# Mutating a minibinder against a Sphingomonas MarR-type protein

The target was an HTH marR-type domain-containing protein from Sphingomonas, or possibly one domain of it: MFVEPRWDMLLDLYVARLKELKISVSSLCVAANIPTTTALRHIAELVQHGEIKRTPDPTDQRRAFLDLSDHTFARMNDWIDHCL

The starting design was a helical minibinder of 78 residues: QQEEEEEEEEWMKKVVRALEYAAEVAEEFKENGNEEKAEKVVRLIALFRPLVAAASSLSNIDTALELFEILLDRIKKQ

In silico complex, binder last:
Amino acid sequence: MFVEPRWDMLLDLYVARLKELKISVSSLCVAANIPTTTALRHIAELVQHGEIKRTPDPTDQRRAFLDLSDHTFARMNDWIDHCL
Amino acid sequence: QQEEEEEEEEWMKKVVRALEYAAEVAEEFKENGNEEKAEKVVRLIALFRPLVAAASSLSNIDTALELFEILLDRIKKQ
Repeated sequence: MFVEPRWDMLLDLYVARLKELKISVSSLCVAANIPTTTALRHIAELVQHGEIKRTPDPTDQRRAFLDLSDHTFARMNDWIDHCL
Repeated sequence: QQEEEEEEEEWMKKVVRALEYAAEVAEEFKENGNEEKAEKVVRLIALFRPLVAAASSLSNIDTALELFEILLDRIKKQ
């Protein structure tokens, strides 16, 4: 069976955005259910390609949050609208 | 191992309950003459099955269920 961890990460962030919840880098890595170094590489690629944004936690410098870019959020909204 | 098997059974019960509830919502809309909303719920059910099949872990299936519930609620409120 084919595994696509980047899609799973985007879906997790999409649902979190809809629920107005913040997702940390560490939380997303745990949810990905793949080796942490691999998960971090995927996250770095998604940030580099502008699909997600990484923002340091202003209250805890050891933590960073992830969110969909506005462009990716809009694309996923369009996907939902075309399916329904 | 026993804990994992119990989680899978609870997960499967959640999926079955969600699909059964959505089917009841669609039938209620159809009975009330709201065919547009009934059709949207049927399409949501059709979208949900491949999302669950594509999920790579139990936590991703929970995420798909959360999206399903959010979208169903939106249809009901519109």

The site was mostly helical. On the target, Leu11, Tyr14, Val15 and Leu18 formed a nonpolar strip bordered by the charges of Asp8, Asp12 and Lys19, and the binder laid its third helix along it. The binder's second helix met Cys83 and Leu84 at the target's C-terminal end, while the loop between those helices reached target Val3 and Asp8.

All structures and binding effects were computed, not measured. Each design was made from the best one so far, called the template, and compared with it.

## Arg43Ile and Leu67Met

Arg43Ile with Leu67Met was predicted to bind worse than the start. In the binder, Arg43 on the second helix had hydrogen-bonded to the backbone of target Leu84, and Leu67 on the third had rested against target Tyr14 and Val15. The mutant could not be placed reliably, and neither mutation could be blamed alone.

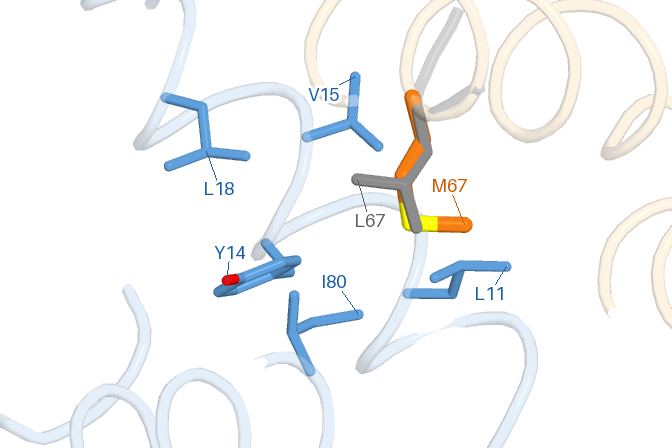
Leu67Met, laid onto the template's pose, with the old side chain in gray, the new one in orange and target residues including Tyr14 and Val15 in blue. Dashes in these pictures mark polar contacts in a single prediction; the text goes by what most predictions agree on, which may be fewer bonds.

## Arg43Val and Asn60Glu

The calculation disfavored Arg43Val combined with Asn60Glu. Binder Asn60, early in the third helix, had lain against target Asp8. A glutamate there might repel that acid, and valine at 43 is a mediocre helix former, but no dependable model of the complex supported either inference.

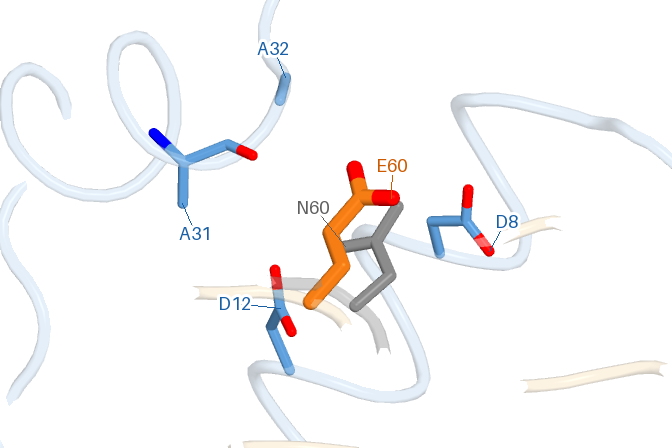
Asn60Glu near target Asp8, Asp12, Ala31 and Ala32.

## Leu44Phe and Thr63Trp

Together, Leu44Phe and Thr63Trp were predicted to destabilize the complex. Binder Leu44 had touched target Leu84, while Thr63 had sat among target Leu11, Asp12 and Val15, hydrogen-bonding to the aspartate. The new binding mode was uncertain, though the rings may simply have been too large for these places.

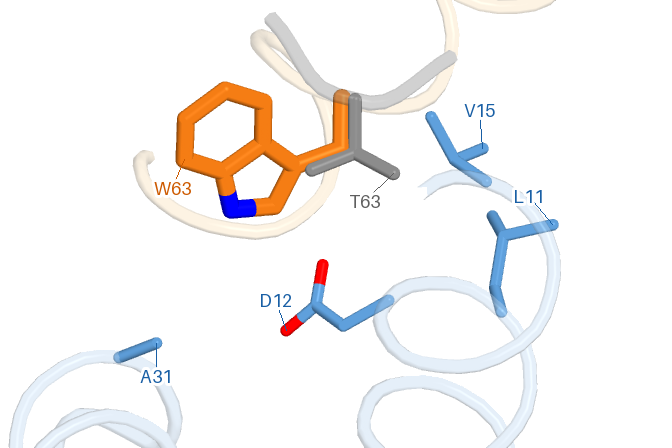
Thr63Trp, superposed on the template's pose, with target Leu11, Asp12 and Val15.

## Leu58Ala

Leu58Ala was predicted to be neutral and was not kept. Neither side chain at this third-helix position made lasting contact with the target. Binder Leu47 picked up a contact with target Trp79, without evident benefit.

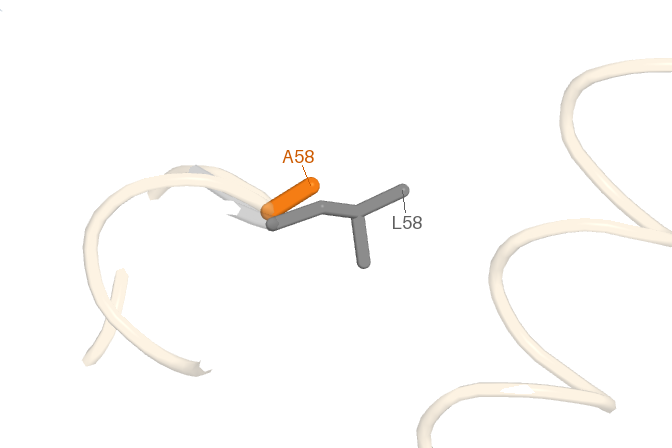
Leu58Ala, with no target residue close enough to draw.

## Arg43Asn

Arg43Asn was predicted to bind better, and this design became the template. Where the arginine had hydrogen-bonded to the backbone of target Leu84, the asparagine packed against that residue. A compact polar side chain may fit more comfortably at this edge. Binder Leu47 also reached target Trp79, although that contact had appeared with Leu58Ala without bringing an improvement.

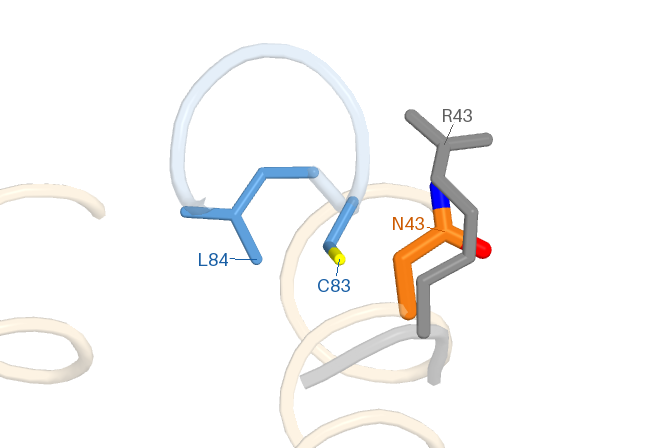
Arg43Asn beside target Cys83 and Leu84.

## Arg17Glu

The charge reversal Arg17Glu was predicted to be tolerated, with no gain, so the template stayed. Position 17 lay on the binder's first helix, and neither residue engaged the target. Elsewhere, binder Leu51, Ser56 and Ser59 lost contacts with target Trp79, Val3 and Ala31 respectively, which suggested that those interactions were marginal.

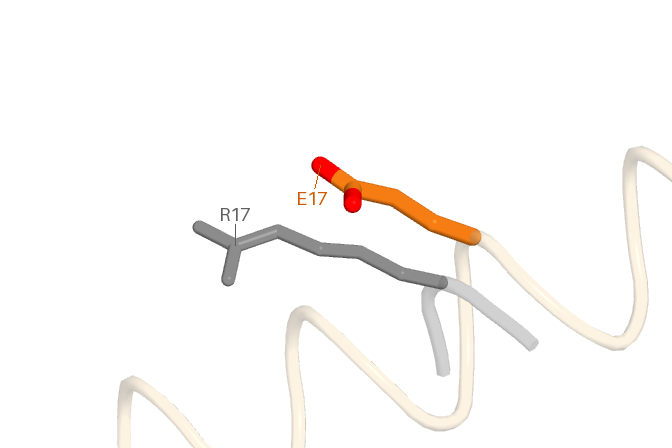
Arg17Glu, with no target residue within drawing distance.

## Leu67Gln

Leu67Gln was predicted to be severely damaging. The leucine had covered target Tyr14 and Val15 in the middle of the nonpolar strip, and without it no convincing complex emerged. Glutamine is of similar size, so the likely cost was burying a polar amide against a greasy surface.

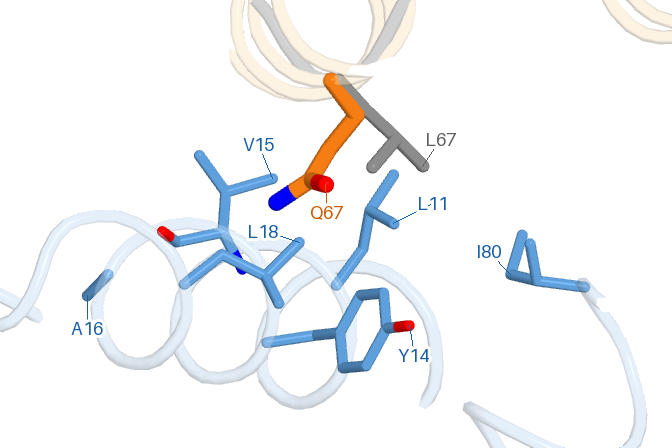
Leu67Gln, overlaid on the template's pose, among target Leu11, Tyr14, Val15, Leu18 and Ile80.

## Leu47Thr

With Leu47Thr, the design was predicted to bind worse. From the second helix, Leu47 had spanned target Trp79 and Cys83. Threonine is shorter, more polar and less at home in a helix, and probably could not cover the same patch, although the mutant's placement was too doubtful to show this.

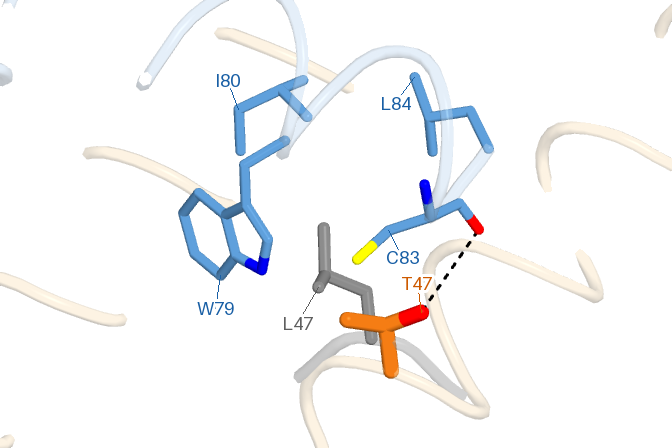
Leu47Thr with target Trp79, Ile80, Cys83 and Leu84.

## Leu51Pro and Thr63Arg

The pair Leu51Pro and Thr63Arg was strongly disfavored by the calculation. Binder Leu51 had leaned on target Trp79, and Thr63 had fitted against target Leu11, Asp12 and Val15. Proline could have distorted the second helix, and arginine could have overfilled the threonine's space despite the nearby acid. No trustworthy arrangement was found, and either mutation may have been responsible.

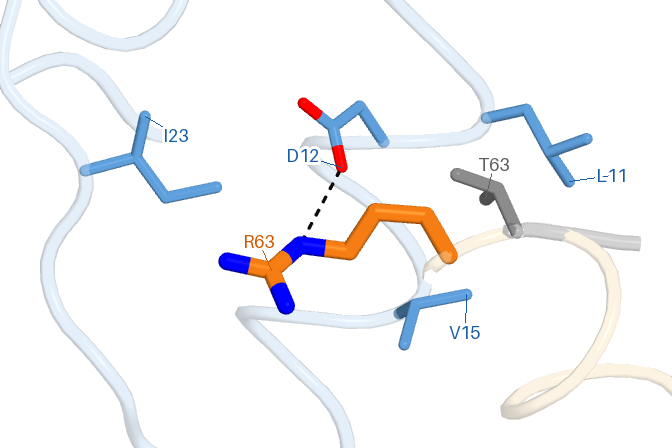
Thr63Arg with target Leu11, Asp12, Val15 and Ile23.

## Glu66Arg and Ile70Glu

A design carrying Glu66Arg and Ile70Glu was predicted to bind far worse. On the third helix, Glu66 had formed a salt bridge with target Lys19, and Ile70 had lain across target Leu18 and Lys19. The mutant's docking was unresolved. Presumably the arginine faced a like charge, while the new glutamate took nonpolar cover away from Leu18.

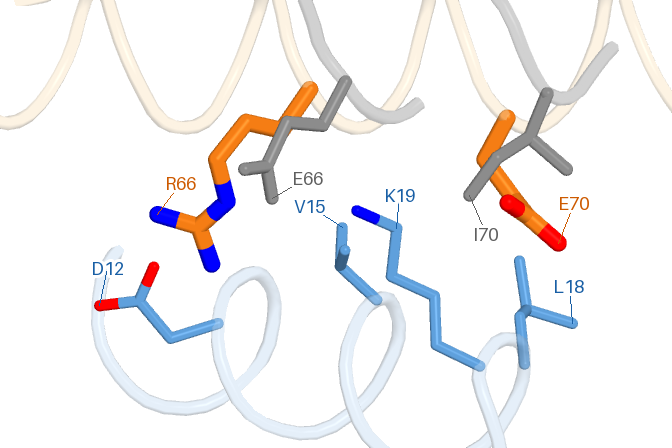
Ile70Glu and Glu66Arg near target Val15, Leu18 and Lys19.

## Ala54Thr and Ser59Asn

Ala54Thr and Ser59Asn were jointly predicted to be beneficial, and both were carried forward. Binder residue 54, at the end of the second helix, only grazed target Asp8 before and after. On the third helix, Ser59 had hydrogen-bonded to the backbone of target Ala31, whereas Asn59 packed against that alanine. These modest changes did not explain the gain.

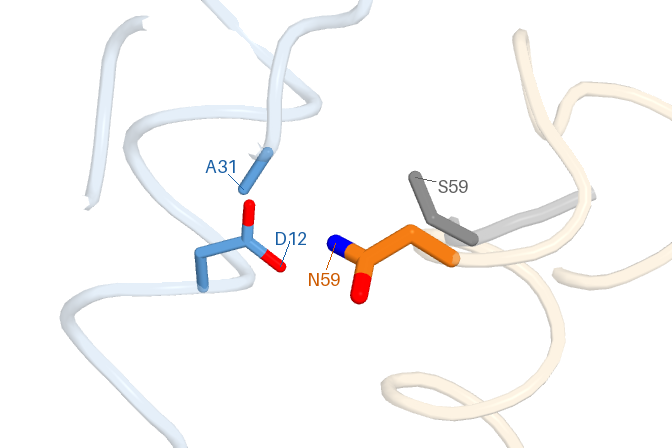
Ser59Asn beside target Asp12 and Ala31.

## Asn60Ala and Thr63Val

Asn60Ala with Thr63Val was predicted to stabilize the complex, and the pair entered the template. Both old side chains had hydrogen-bonded to target Asp12. Those bonds disappeared but the packing remained, with Ala60 on target Asp8 and Val63 on target Leu11, Asp12 and Val15.

Valine has nearly the shape of threonine, with a methyl in place of the hydroxyl, and may better suit the nonpolar neighbors; alanine favors a helix. Either could have helped, since an interface hydrogen bond often does little more than repay the cost of shedding water.

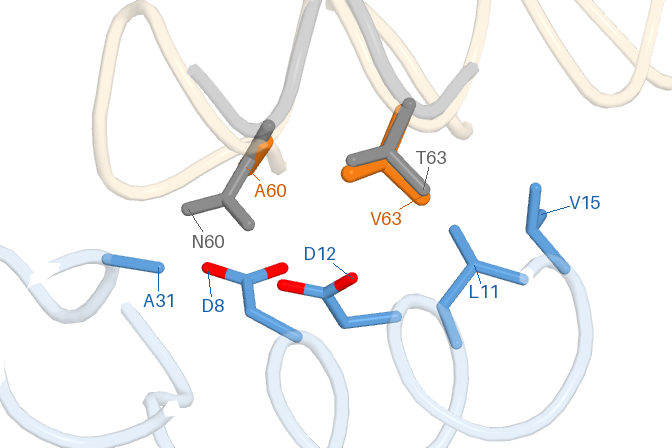
Thr63Val and Asn60Ala with target Asp8, Leu11, Asp12 and Val15.

## Ser56Trp

In the binder's loop, Ser56Trp was predicted to be deleterious. Serine had touched target Val3 and hydrogen-bonded to target Asp8 through both backbone and side chain. Tryptophan kept the Val3 contact and the backbone bond and reached target Ile34, but lost the side-chain bond. The added surface did not pay, perhaps because so bulky a residue sat awkwardly in the turn.

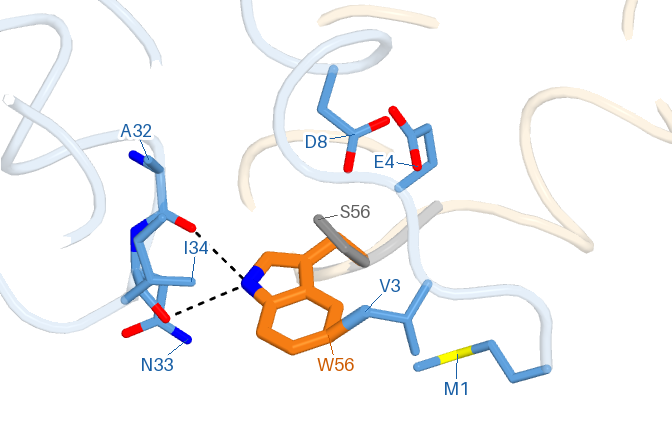
Ser56Trp among target Met1, Val3, Asp8, Asn33 and Ile34.

## Leu67Phe and Leu71Phe

The calculation disfavored the double mutation Leu67Phe and Leu71Phe. Binder residue 67 kept target Tyr14 but exchanged Val15 for Ile80. A turn further along, residue 71 added target Tyr14 and Leu18 to its contact with Ile80, and binder Leu51 shifted from target Trp79 to Leu11. The patch remained hydrophobic, so the rings probably matched its shape less well than the leucines had.

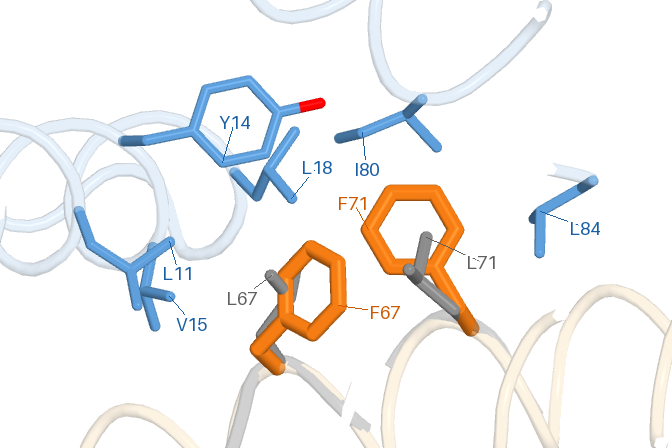
Leu67Phe and Leu71Phe with target Tyr14, Val15, Leu18 and Ile80.

## Ala55Lys

Ala55Lys was predicted to bind worse. The loop alanine had only brushed target Asp8, and the lysine formed a salt bridge with it. However, binder Ser56 lost its backbone and side-chain hydrogen bonds to Asp8. Binder Asn59, which in this template bonded to target Asp12, switched to the backbone of target Ala31. The new charge pair seemed to displace a more useful arrangement.

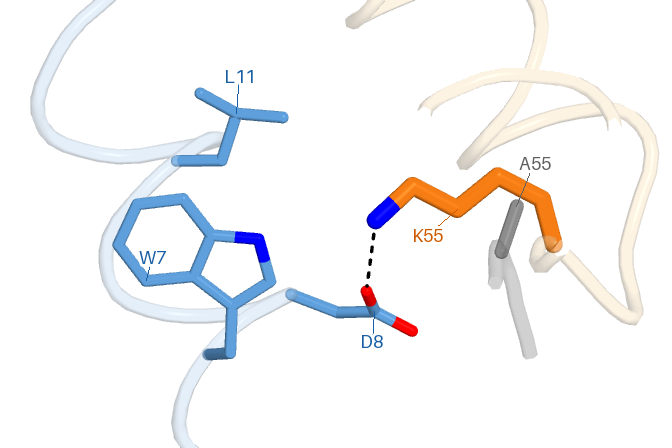
Ala55Lys near target Trp7, Asp8 and Leu11.

## Pro50Phe and Ser56Gly

Combining Pro50Phe with Ser56Gly was predicted to be advantageous, and this design became the template. Pro50 had made no persistent target contact, whereas Phe50 packed against target Trp79, and binder Leu51 moved from that tryptophan to target Leu11. Gly56 gave up the Val3 contact and the side-chain bond to target Asp8 but retained the backbone bond.

Replacing proline may have regularized the second helix as well as adding aromatic contact, and glycine may have eased the turn. Their separate contributions were unknown.

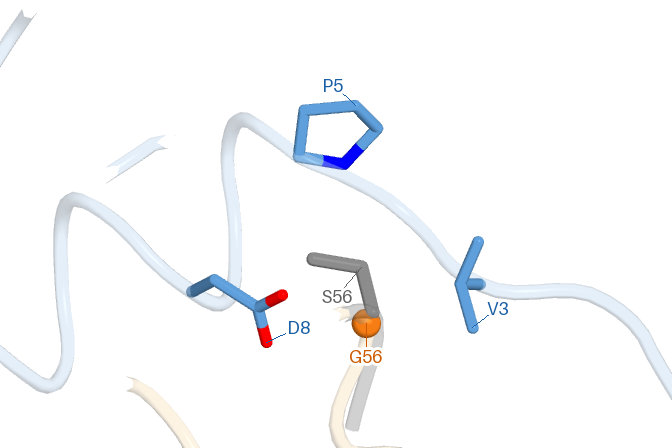
Ser56Gly with target Val3, Pro5 and Asp8.

## Gly56Ser and Val63Thr

The reversions Gly56Ser and Val63Thr were predicted to destabilize the complex and were dropped. Ser56 regained target Val3 and its side-chain bond to Asp8, and Thr63 again bonded to target Asp12. Restoring these hydrogen bonds was therefore no net help. At least one of Gly56 and Val63 appeared to be contributing, but the design could not say which.

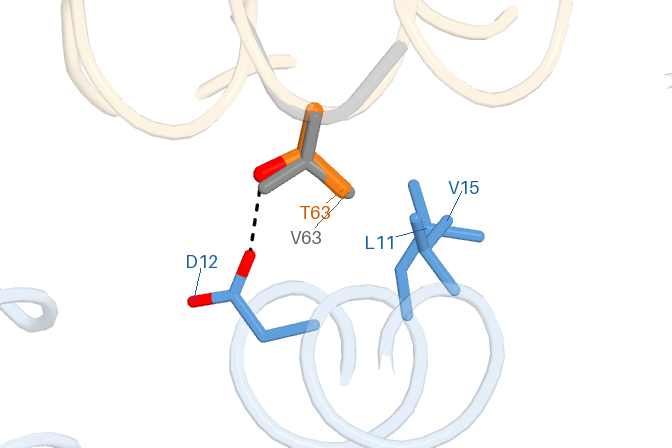
Val63Thr against target Leu11, Asp12 and Val15.

## Glu66Asp

Glu66Asp was predicted to leave binding about the same, and the template kept its glutamate. The shorter aspartate still formed the salt bridge with target Lys19, suggesting that charge mattered more than reach at this position.

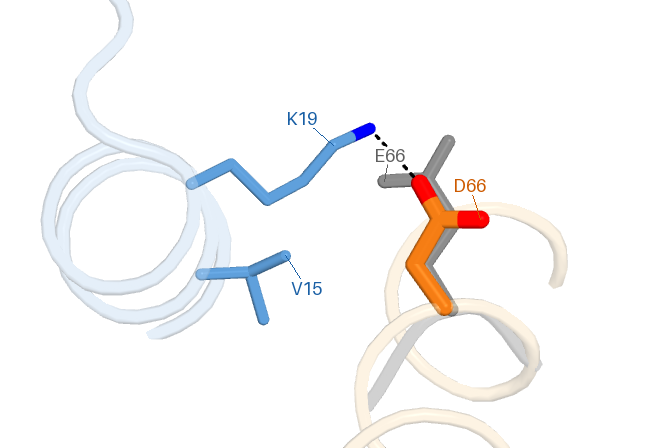
Glu66Asp beside target Val15 and Lys19.

## The final design and what the target wants

The best design carried Arg43Asn, Pro50Phe, Ala54Thr, Ser56Gly, Ser59Asn, Asn60Ala and Thr63Val: QQEEEEEEEEWMKKVVRALEYAAEVAEEFKENGNEEKAEKVVNLIALFRFLVATAGSLNAIDVALELFEILLDRIKKQ

It was predicted to bind far better than the start, and its interface was modelled with confidence.

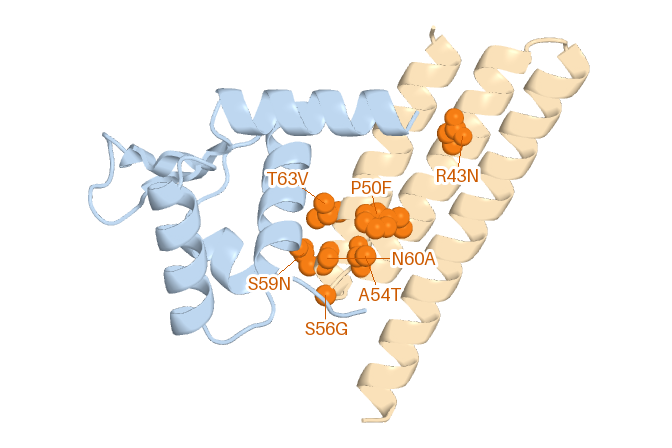
The whole final complex, with the target in pale blue, the binder in pale orange and the side chains that differ from the start as orange spheres.

The predictions favored an aliphatic face on the binder's third helix: Val63 against target Leu11 and Val15, Leu67 against Tyr14 and Val15, Ile70 against Leu18, and Leu71 against Ile80. The second helix completed this nonpolar surface, with Leu44 on target Leu84, Leu47 on Trp79 and Cys83, an aromatic Phe50 on Trp79, and Leu51 on Leu11. The evidence was cleanest for Leu67 and Leu47, where single polar substitutions were disfavored, severely so at 67.

Around that core, the calculations preferred a compact asparagine at binder position 43, which in the final model both packed against target Leu84 and bonded to its backbone. Either acid at 66 served opposite target Lys19. Near the target's aspartates, the favored arrangement had small residues at 56 and 60, the backbone of 56 bonded to Asp8, and Asn59 bonded to Asp12.

The predictions argued against tryptophan at binder position 56 and a lysine at 55 competing for Asp8. Less certainly, because these mutations came in pairs, they also discouraged bulky residues at 63, phenylalanines at 67 and 71, proline at 51, arginine at 66 and acids at 60 or 70. Overall, they favored well-fitted nonpolar side chains over extra side-chain bonds to the target's aspartates.